The target was a Fic family protein from Pseudomonadota.

Target sequence: MPRTQNWIGGSRPGNARFVPPPANAVGPALGDLERYIHHTEHTLPPLVRVALAHAQFETIHPFLDGNGRIGRLLIAMLLEAWEFVPEPLLYVSGYLKKHQRAYYDRLSAIRLDGDWEGWVSFFLEAVEAAADEAQGSIVAIAARIADDRKRVLELGTSTLATLRLFELLPTMPRITIDRAAQLLSVTPPTAAKAIQGLQAADVLRETTGRSRNQSFLYVSYVQLLVD

Starting nanobody, numbered sequentially along the chain: QVQLVESGGGLVQPGGSLRLSCAASGSDVSDLYLGWYRQAPGEQRESVASMLRDGSAFYADSVKGRFTISRDNAKNTVALQMNSLKPEDTAVYYCHAFEYYDDEDYDYWGQGTQVTVSS

This is the structural model for those sequences.
């Protein structure tokens, strides 16, 4: 279908950043987008299709508020639904938010100049950068875990429960005595000793400041996840 | 100081049942990790049942399905219902409470109650 991009073009220069299409055009345009997303035969590569679908959603602008956030969520959902990339560490939405000016300029160039090729190129750069960042994060995470495992093994106070708990932390980085006892199938005193061992190895840190109902976090690991 | 007093031990025939009870004082049982241990002659003390503060229970494989740990917060007691008893369950049974407070672990033990299963 030729383009909902023409509807974005409402008032032009000077005093409008973006004018959404008239309300009566939104329903048909969304129908066209839905058909495109669910189409089973495509001549374009999956990443190009995601780029086009995202830009079309932003062009249609179907909600009064939150279109940018919803449009960026659509990227993650399509990548997962089309099984194109491993989901956990690919964060294209974060790249677009970090480069927000270029992102809006590329979307505007579609509307003003029909520059779909510029948008697809920018989107593919965003995917590449997100993949590179995810790869770097995986390497940093693996290195941290390896260093910490070595420290845990070198402590003379480490028990089997200590080592078993350490190996669970990447999937459960916040832990309590109750939860450790459950996961390890050990008594609470044994779980407490395992946690104390990981504190001595500088792996776990108590985060609540309370005397009871304490919670322990693998701080260095979690920080690598959010960087 | 937490103190624990067991009761309910005795002599029972194979296949019989006993209910052990443990009265706690000095702290609320809801603040403690509760458990039962046993020690047969010539053996090391072993965990039989443990209870987390949310009431979740864990059991040694040798007693799973036959024993049930429970607590009564209003009476400040913990109990062990022992069904389908076997001669190998013969031991001194100890009530245990554990607390992790200010980065220190505290273990509290009762004096024990004898359970004898014999035909």

All complexes described here were modeled, and the binding outcomes drawn from them were predictions, not measurements.

The first trial put methionine in place of both Tyr33 and Phe98 of the nanobody and gave a far poorer predicted binder. Tyr33, in CDR1, had rested against target Ile177, Asp178 and Pro188 and hydrogen-bonded to Asp178, while Phe98, in CDR3, had covered target Pro188, Pro189 and Ala192. The variant could not be placed reliably. Flexible chains may have matched these helical surfaces less well than flat rings, although the two replacements were not separated.

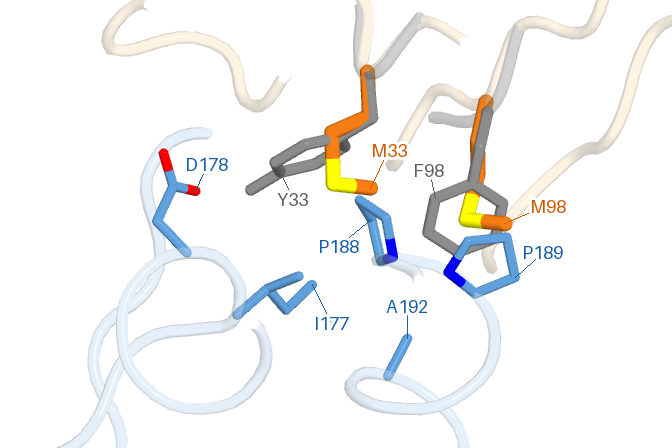
Methionine in place of Tyr33 and Phe98, overlaid on the earlier pose, with old side chains gray, new ones orange, and target Ile177, Asp178, Pro188, Pro189 and Ala192 blue. Dashes in these pictures mark polar contacts in a single prediction; some don't hold up in repeat predictions, and the text doesn't count them.

With tyrosine in place of Leu52, methionine in place of His96 and histidine in place of Asp105, the nanobody was expected to be a much weaker binder. Leu52, in CDR2, had touched target Asp178 and Gln182. In CDR3, His96 had met target Pro189 and Asp105 had formed a salt bridge with target Lys193. No dependable pose emerged to show which loss mattered, and the starting design remained the parent, the best design so far.

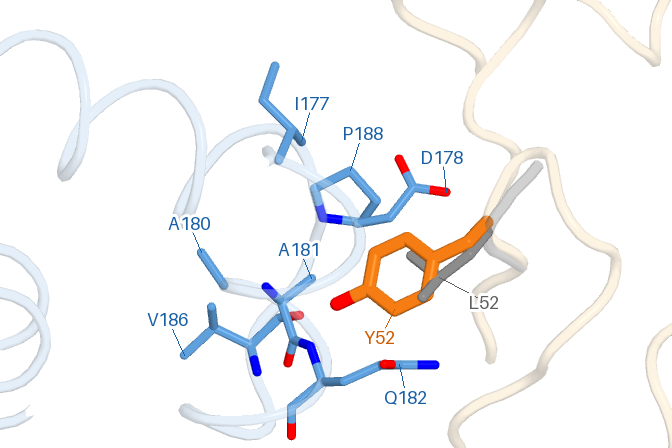
Tyrosine in place of Leu52, overlaid on the earlier pose, near target Asp178, Ala181, Gln182 and Pro188.

Isoleucine in place of Phe58, in CDR2, produced a far better predicted binder, which became the parent. The phenylalanine had leaned on target Gln182, whereas isoleucine settled against target Ala181. A compact, branched hydrocarbon probably suited the alanine's methyl group and its surroundings better than a broad ring. Elsewhere, binder Asp31 gained contact with target Arg212, and binder Asp103 lost its hydrogen bond to target Gln214.

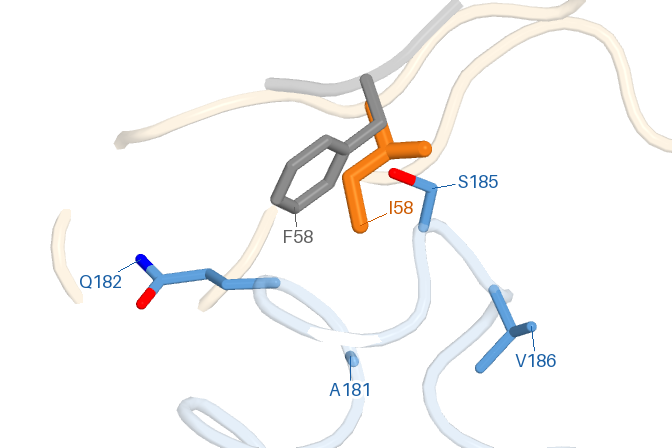
Isoleucine in place of Phe58, with target Ala181, Gln182, Ser185 and Val186.

Glutamine in place of Asp102, in CDR3, gave a comparable predicted binder and was not kept. The hydrogen bond between this residue's backbone and that of target Ser211 persisted, while a further hydrogen bond to the serine gave way to simple packing. Binder Asp103 also regained its bond to target Gln214. The backbone pairing may have mattered more here than the side chain's charge.

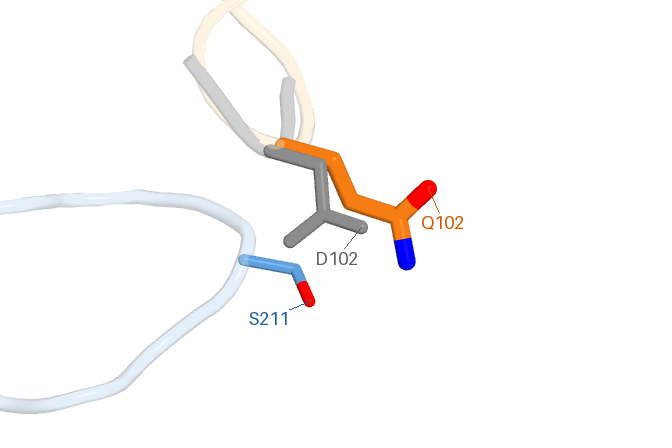
Glutamine in place of Asp102, beside target Ser211.

A variant with histidine in place of Asp54 was expected to bind about as well as the parent, which was retained. Both side chains at this CDR2 position only grazed target Asp178, consistent with a peripheral role. Binder Ile58 gained contact with target Ser185, while binder Tyr33 lost its hydrogen bond to target Asp178.

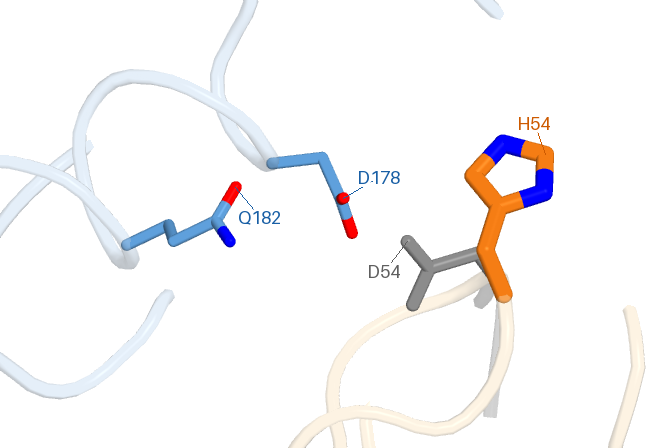
Histidine in place of Asp54, with target Asp178 and Gln182.

The next trial, threonine in place of Ile58, yielded a far poorer predicted binder. The contact with target Ala181 disappeared, and threonine found no lasting partner. Threonine branches like isoleucine but is smaller and carries a hydroxyl, so the result suggested that this patch favored a nonpolar side chain.

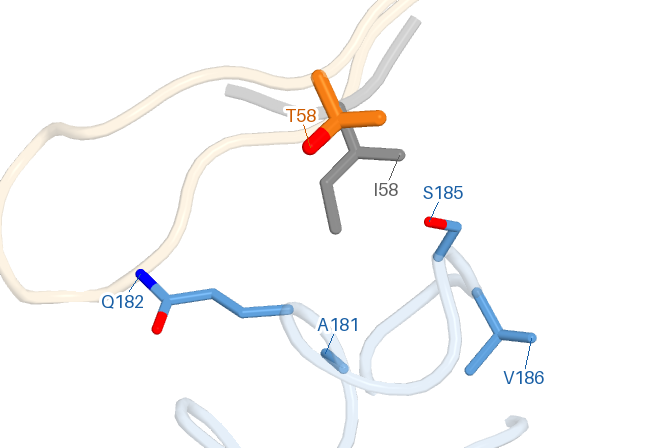
Threonine in place of Ile58, with target Ala181, Gln182, Ser185 and Val186.

Phenylalanine in place of both Tyr33 and Leu52, together with isoleucine in place of Glu99, was expected to make a much weaker binder. In the parent, Tyr33 had hydrogen-bonded to target Asp178, Leu52 had lain against target Gln182 and Pro188, and Glu99, in CDR3, had formed a salt bridge with target Arg212. The replacements removed a hydroxyl and a charge and added bulk at position 52, but no trustworthy pose was obtained and no single cause could be assigned.

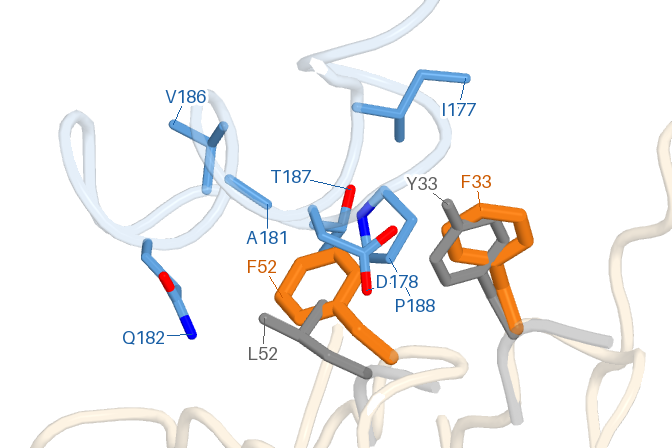
Phenylalanine in place of Tyr33 and Leu52, overlaid on the earlier pose, near target Ile177, Asp178, Gln182 and Pro188.

Combining asparagine in place of Leu52, tyrosine in place of Ser56 and leucine in place of Phe98 gave a far poorer predicted binder. Ser56, in CDR2, had only brushed target Gln182, but binder Leu52 and Phe98 had both touched target Pro188. Reduced nonpolar cover of that proline was one possible cause, though the variant's position was too uncertain to confirm it.

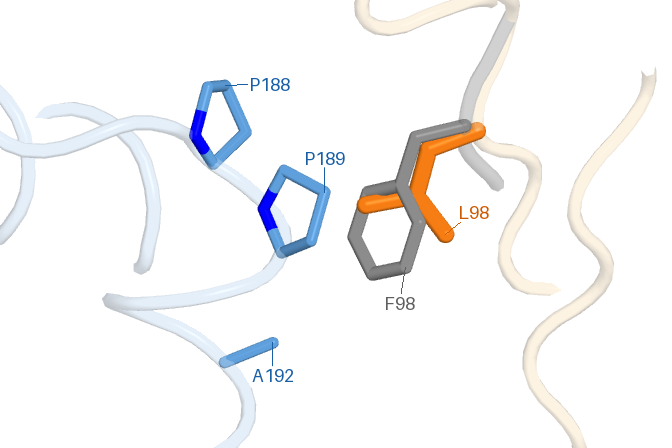
Leucine in place of Phe98, overlaid on the earlier pose, with target Pro188, Pro189 and Ala192.

With arginine in place of Glu99 and tyrosine in place of Asp102, the design was expected to be a weaker binder. Arg99 made no stable contact where glutamate had paired with target Arg212, plausibly because like charges repel. Tyr102 lost the hydrogen bonds to target Ser211 and merely skimmed target Gly209, Arg210 and Gln214. Binder Asp31 traded packing for a salt bridge with target Arg212, and binder Tyr100 reached target Phe216, but these gains apparently did not compensate.

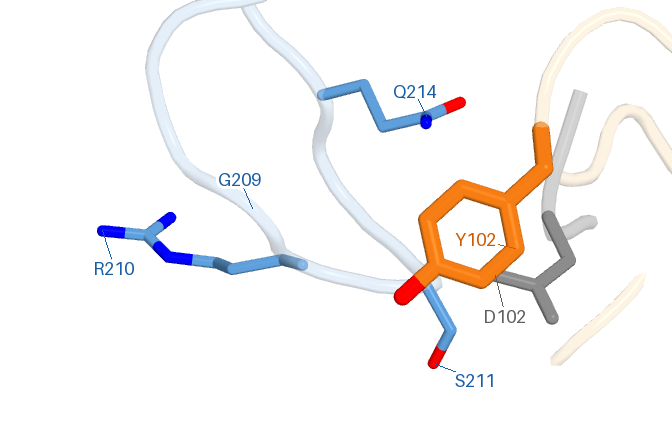
Tyrosine in place of Asp102, with target Gly209, Arg210, Ser211 and Gln214.

Glutamine in place of Leu52 resulted in a far poorer predicted binder. Leucine had fitted against target Gln182 and Pro188, whereas the variant had no reliable pose. This lone replacement suggested that a polar amide could not stand in for leucine's hydrocarbon, and that position 52 might have contributed to the earlier combined losses.

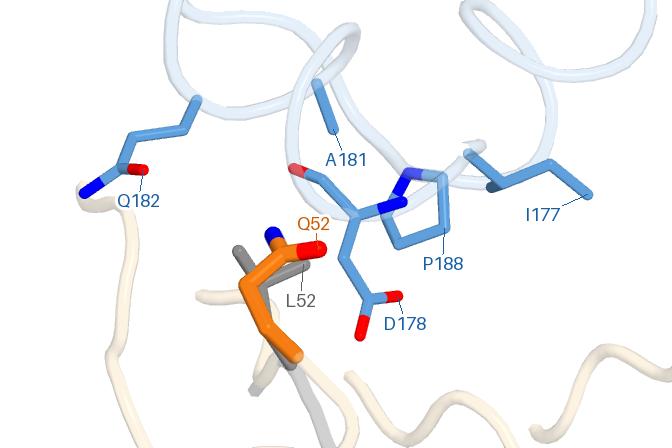
Glutamine in place of Leu52, near target Asp178, Ala181, Gln182 and Pro188.

Valine in place of Ile58 and glycine in place of Asp103 gave a better predicted binder, and both were carried forward. Val58 lay against target Ser185 and Val186 instead of Ala181. In CDR3, Asp103 had made only glancing contact with target Gln196 and Gln214, whereas Gly103 hydrogen-bonded through its backbone to Gln196, perhaps helped by glycine's flexibility. Binder Asp31 gained a salt bridge with target Arg212 and binder Asp102 gained packing against target Ser211, while binder Tyr100 lost contact with target Gln214. Neither replacement could be credited alone.

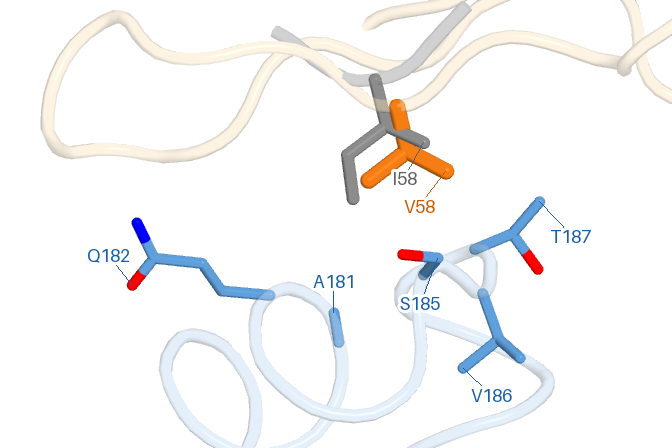
Valine in place of Ile58, near target Ala181, Ser185 and Val186.

The variant carrying isoleucine in place of Val58, aspartate in place of Glu99 and glycine in place of Asp105 was expected to be a stronger binder and became the parent. Ile58 returned to target Ala181, and the shorter Asp99 kept the salt bridge with target Arg212. Gly105 scarcely reached target Gln196, to which Asp105 had hydrogen-bonded, and binder Leu52 lost contact with target Pro188. These contacts did not explain the gain.

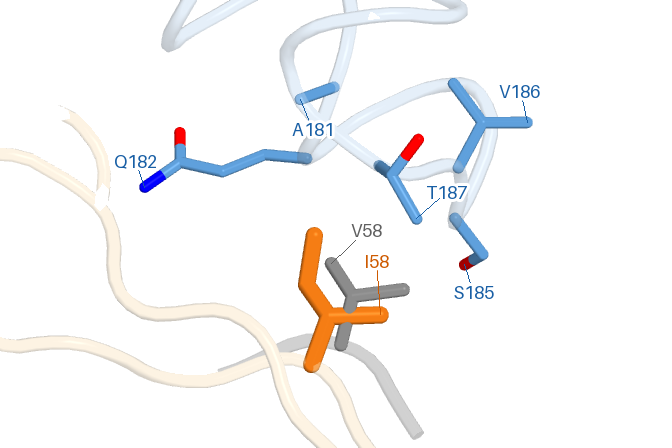
Isoleucine in place of Val58, near target Ala181, Ser185 and Val186.

Histidine in place of Leu52, threonine in place of Ile58 and tryptophan in place of Asp107 made a far poorer predicted binder. His52 touched target Ala181 as well as Gln182, and Trp107, in CDR3, rested on target Pro189, which the aspartate had hardly reached. However, Thr58 again lacked a steady partner, and binder Tyr33 lost its hydrogen bond to target Asp178. The earlier trial of threonine alone made it a likely contributor.

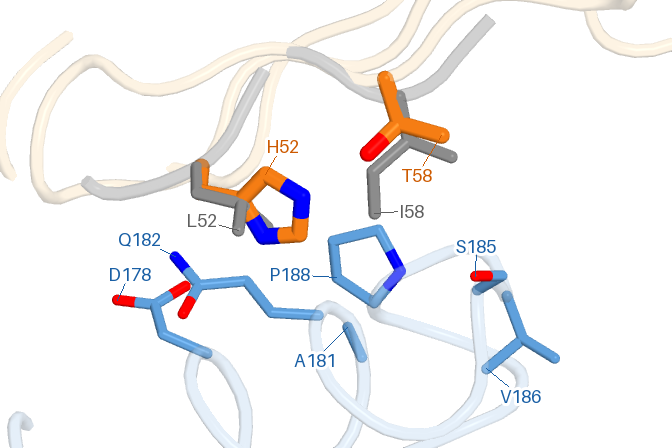
Histidine in place of Leu52 and threonine in place of Ile58, near target Asp178, Ala181, Gln182 and Pro188.

Phenylalanine in place of Tyr33 left predicted binding about unchanged and was not adopted. The ring still sat against target Ile177, Asp178 and Pro188, without the hydrogen bond to Asp178. Binder Tyr100 gained a hydrogen bond to target Gln196, and binder Ser56 lost one to target Gln182. The ring therefore seemed more important than its hydroxyl.

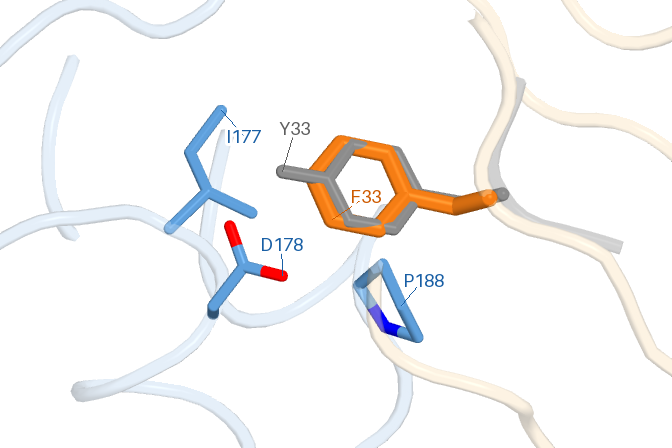
Phenylalanine in place of Tyr33, with target Ile177, Asp178 and Pro188.

With proline in place of Arg53 and valine in place of Tyr100, the nanobody was expected to be a much weaker binder. Pro53, in CDR2, still touched target Asp178 but lost arginine's backbone hydrogen bond to it and the bond to target Asn213, consistent with proline having no hydrogen-bond donor. In CDR3, Tyr100 had spanned target Ile177, Ala192 and Gln196, whereas the smaller valine reached only Ile177. Either replacement could have driven the decline.

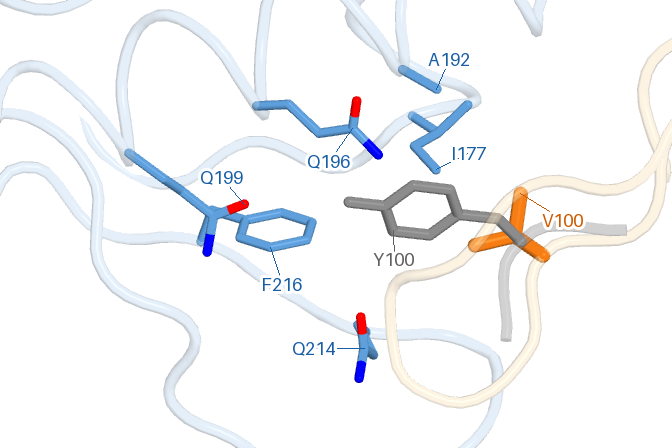
Valine in place of Tyr100, near target Ile177, Ala192 and Gln196.

The best design came from the twelfth trial and was a far better predicted binder than the starting nanobody, with a confidently modeled interface. It carried isoleucine in place of Phe58, aspartate in place of Glu99, and glycine in place of both Asp103 and Asp105.

Final sequence: QVQLVESGGGLVQPGGSLRLSCAASGSDVSDLYLGWYRQAPGEQRESVASMLRDGSAIYADSVKGRFTISRDNAKNTVALQMNSLKPEDTAVYYCHAFDYYDGEGYDYWGQGTQVTVSS

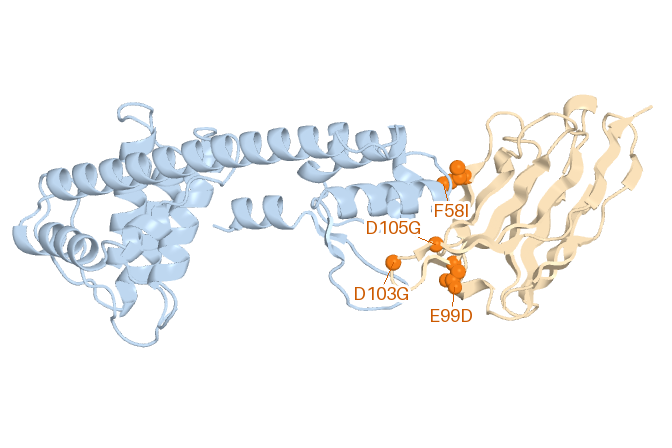
The whole final complex, with the target pale blue, the binder pale orange and side chains that differ from the start as orange spheres.

Overall, the predictions favored aliphatic side chains in CDR2, with binder Leu52 against target Gln182 and binder Ile58 against target Ala181. They also appeared to favor aromatic rings at binder positions 33, 98 and 100 over target Ile177, Pro188, Pro189 and Ala192, and an acid at binder position 99 facing target Arg212, though that evidence came mostly from combined replacements. The preferred design kept backbone hydrogen bonds from binder Arg53, Asp102 and Gly103 to target Asp178, Ser211 and Gln196, respectively. The models argued most directly against glutamine at binder position 52 and threonine or phenylalanine at 58, and more tentatively against removing the aromatic rings, placing proline at 53 or reversing the charge at 99.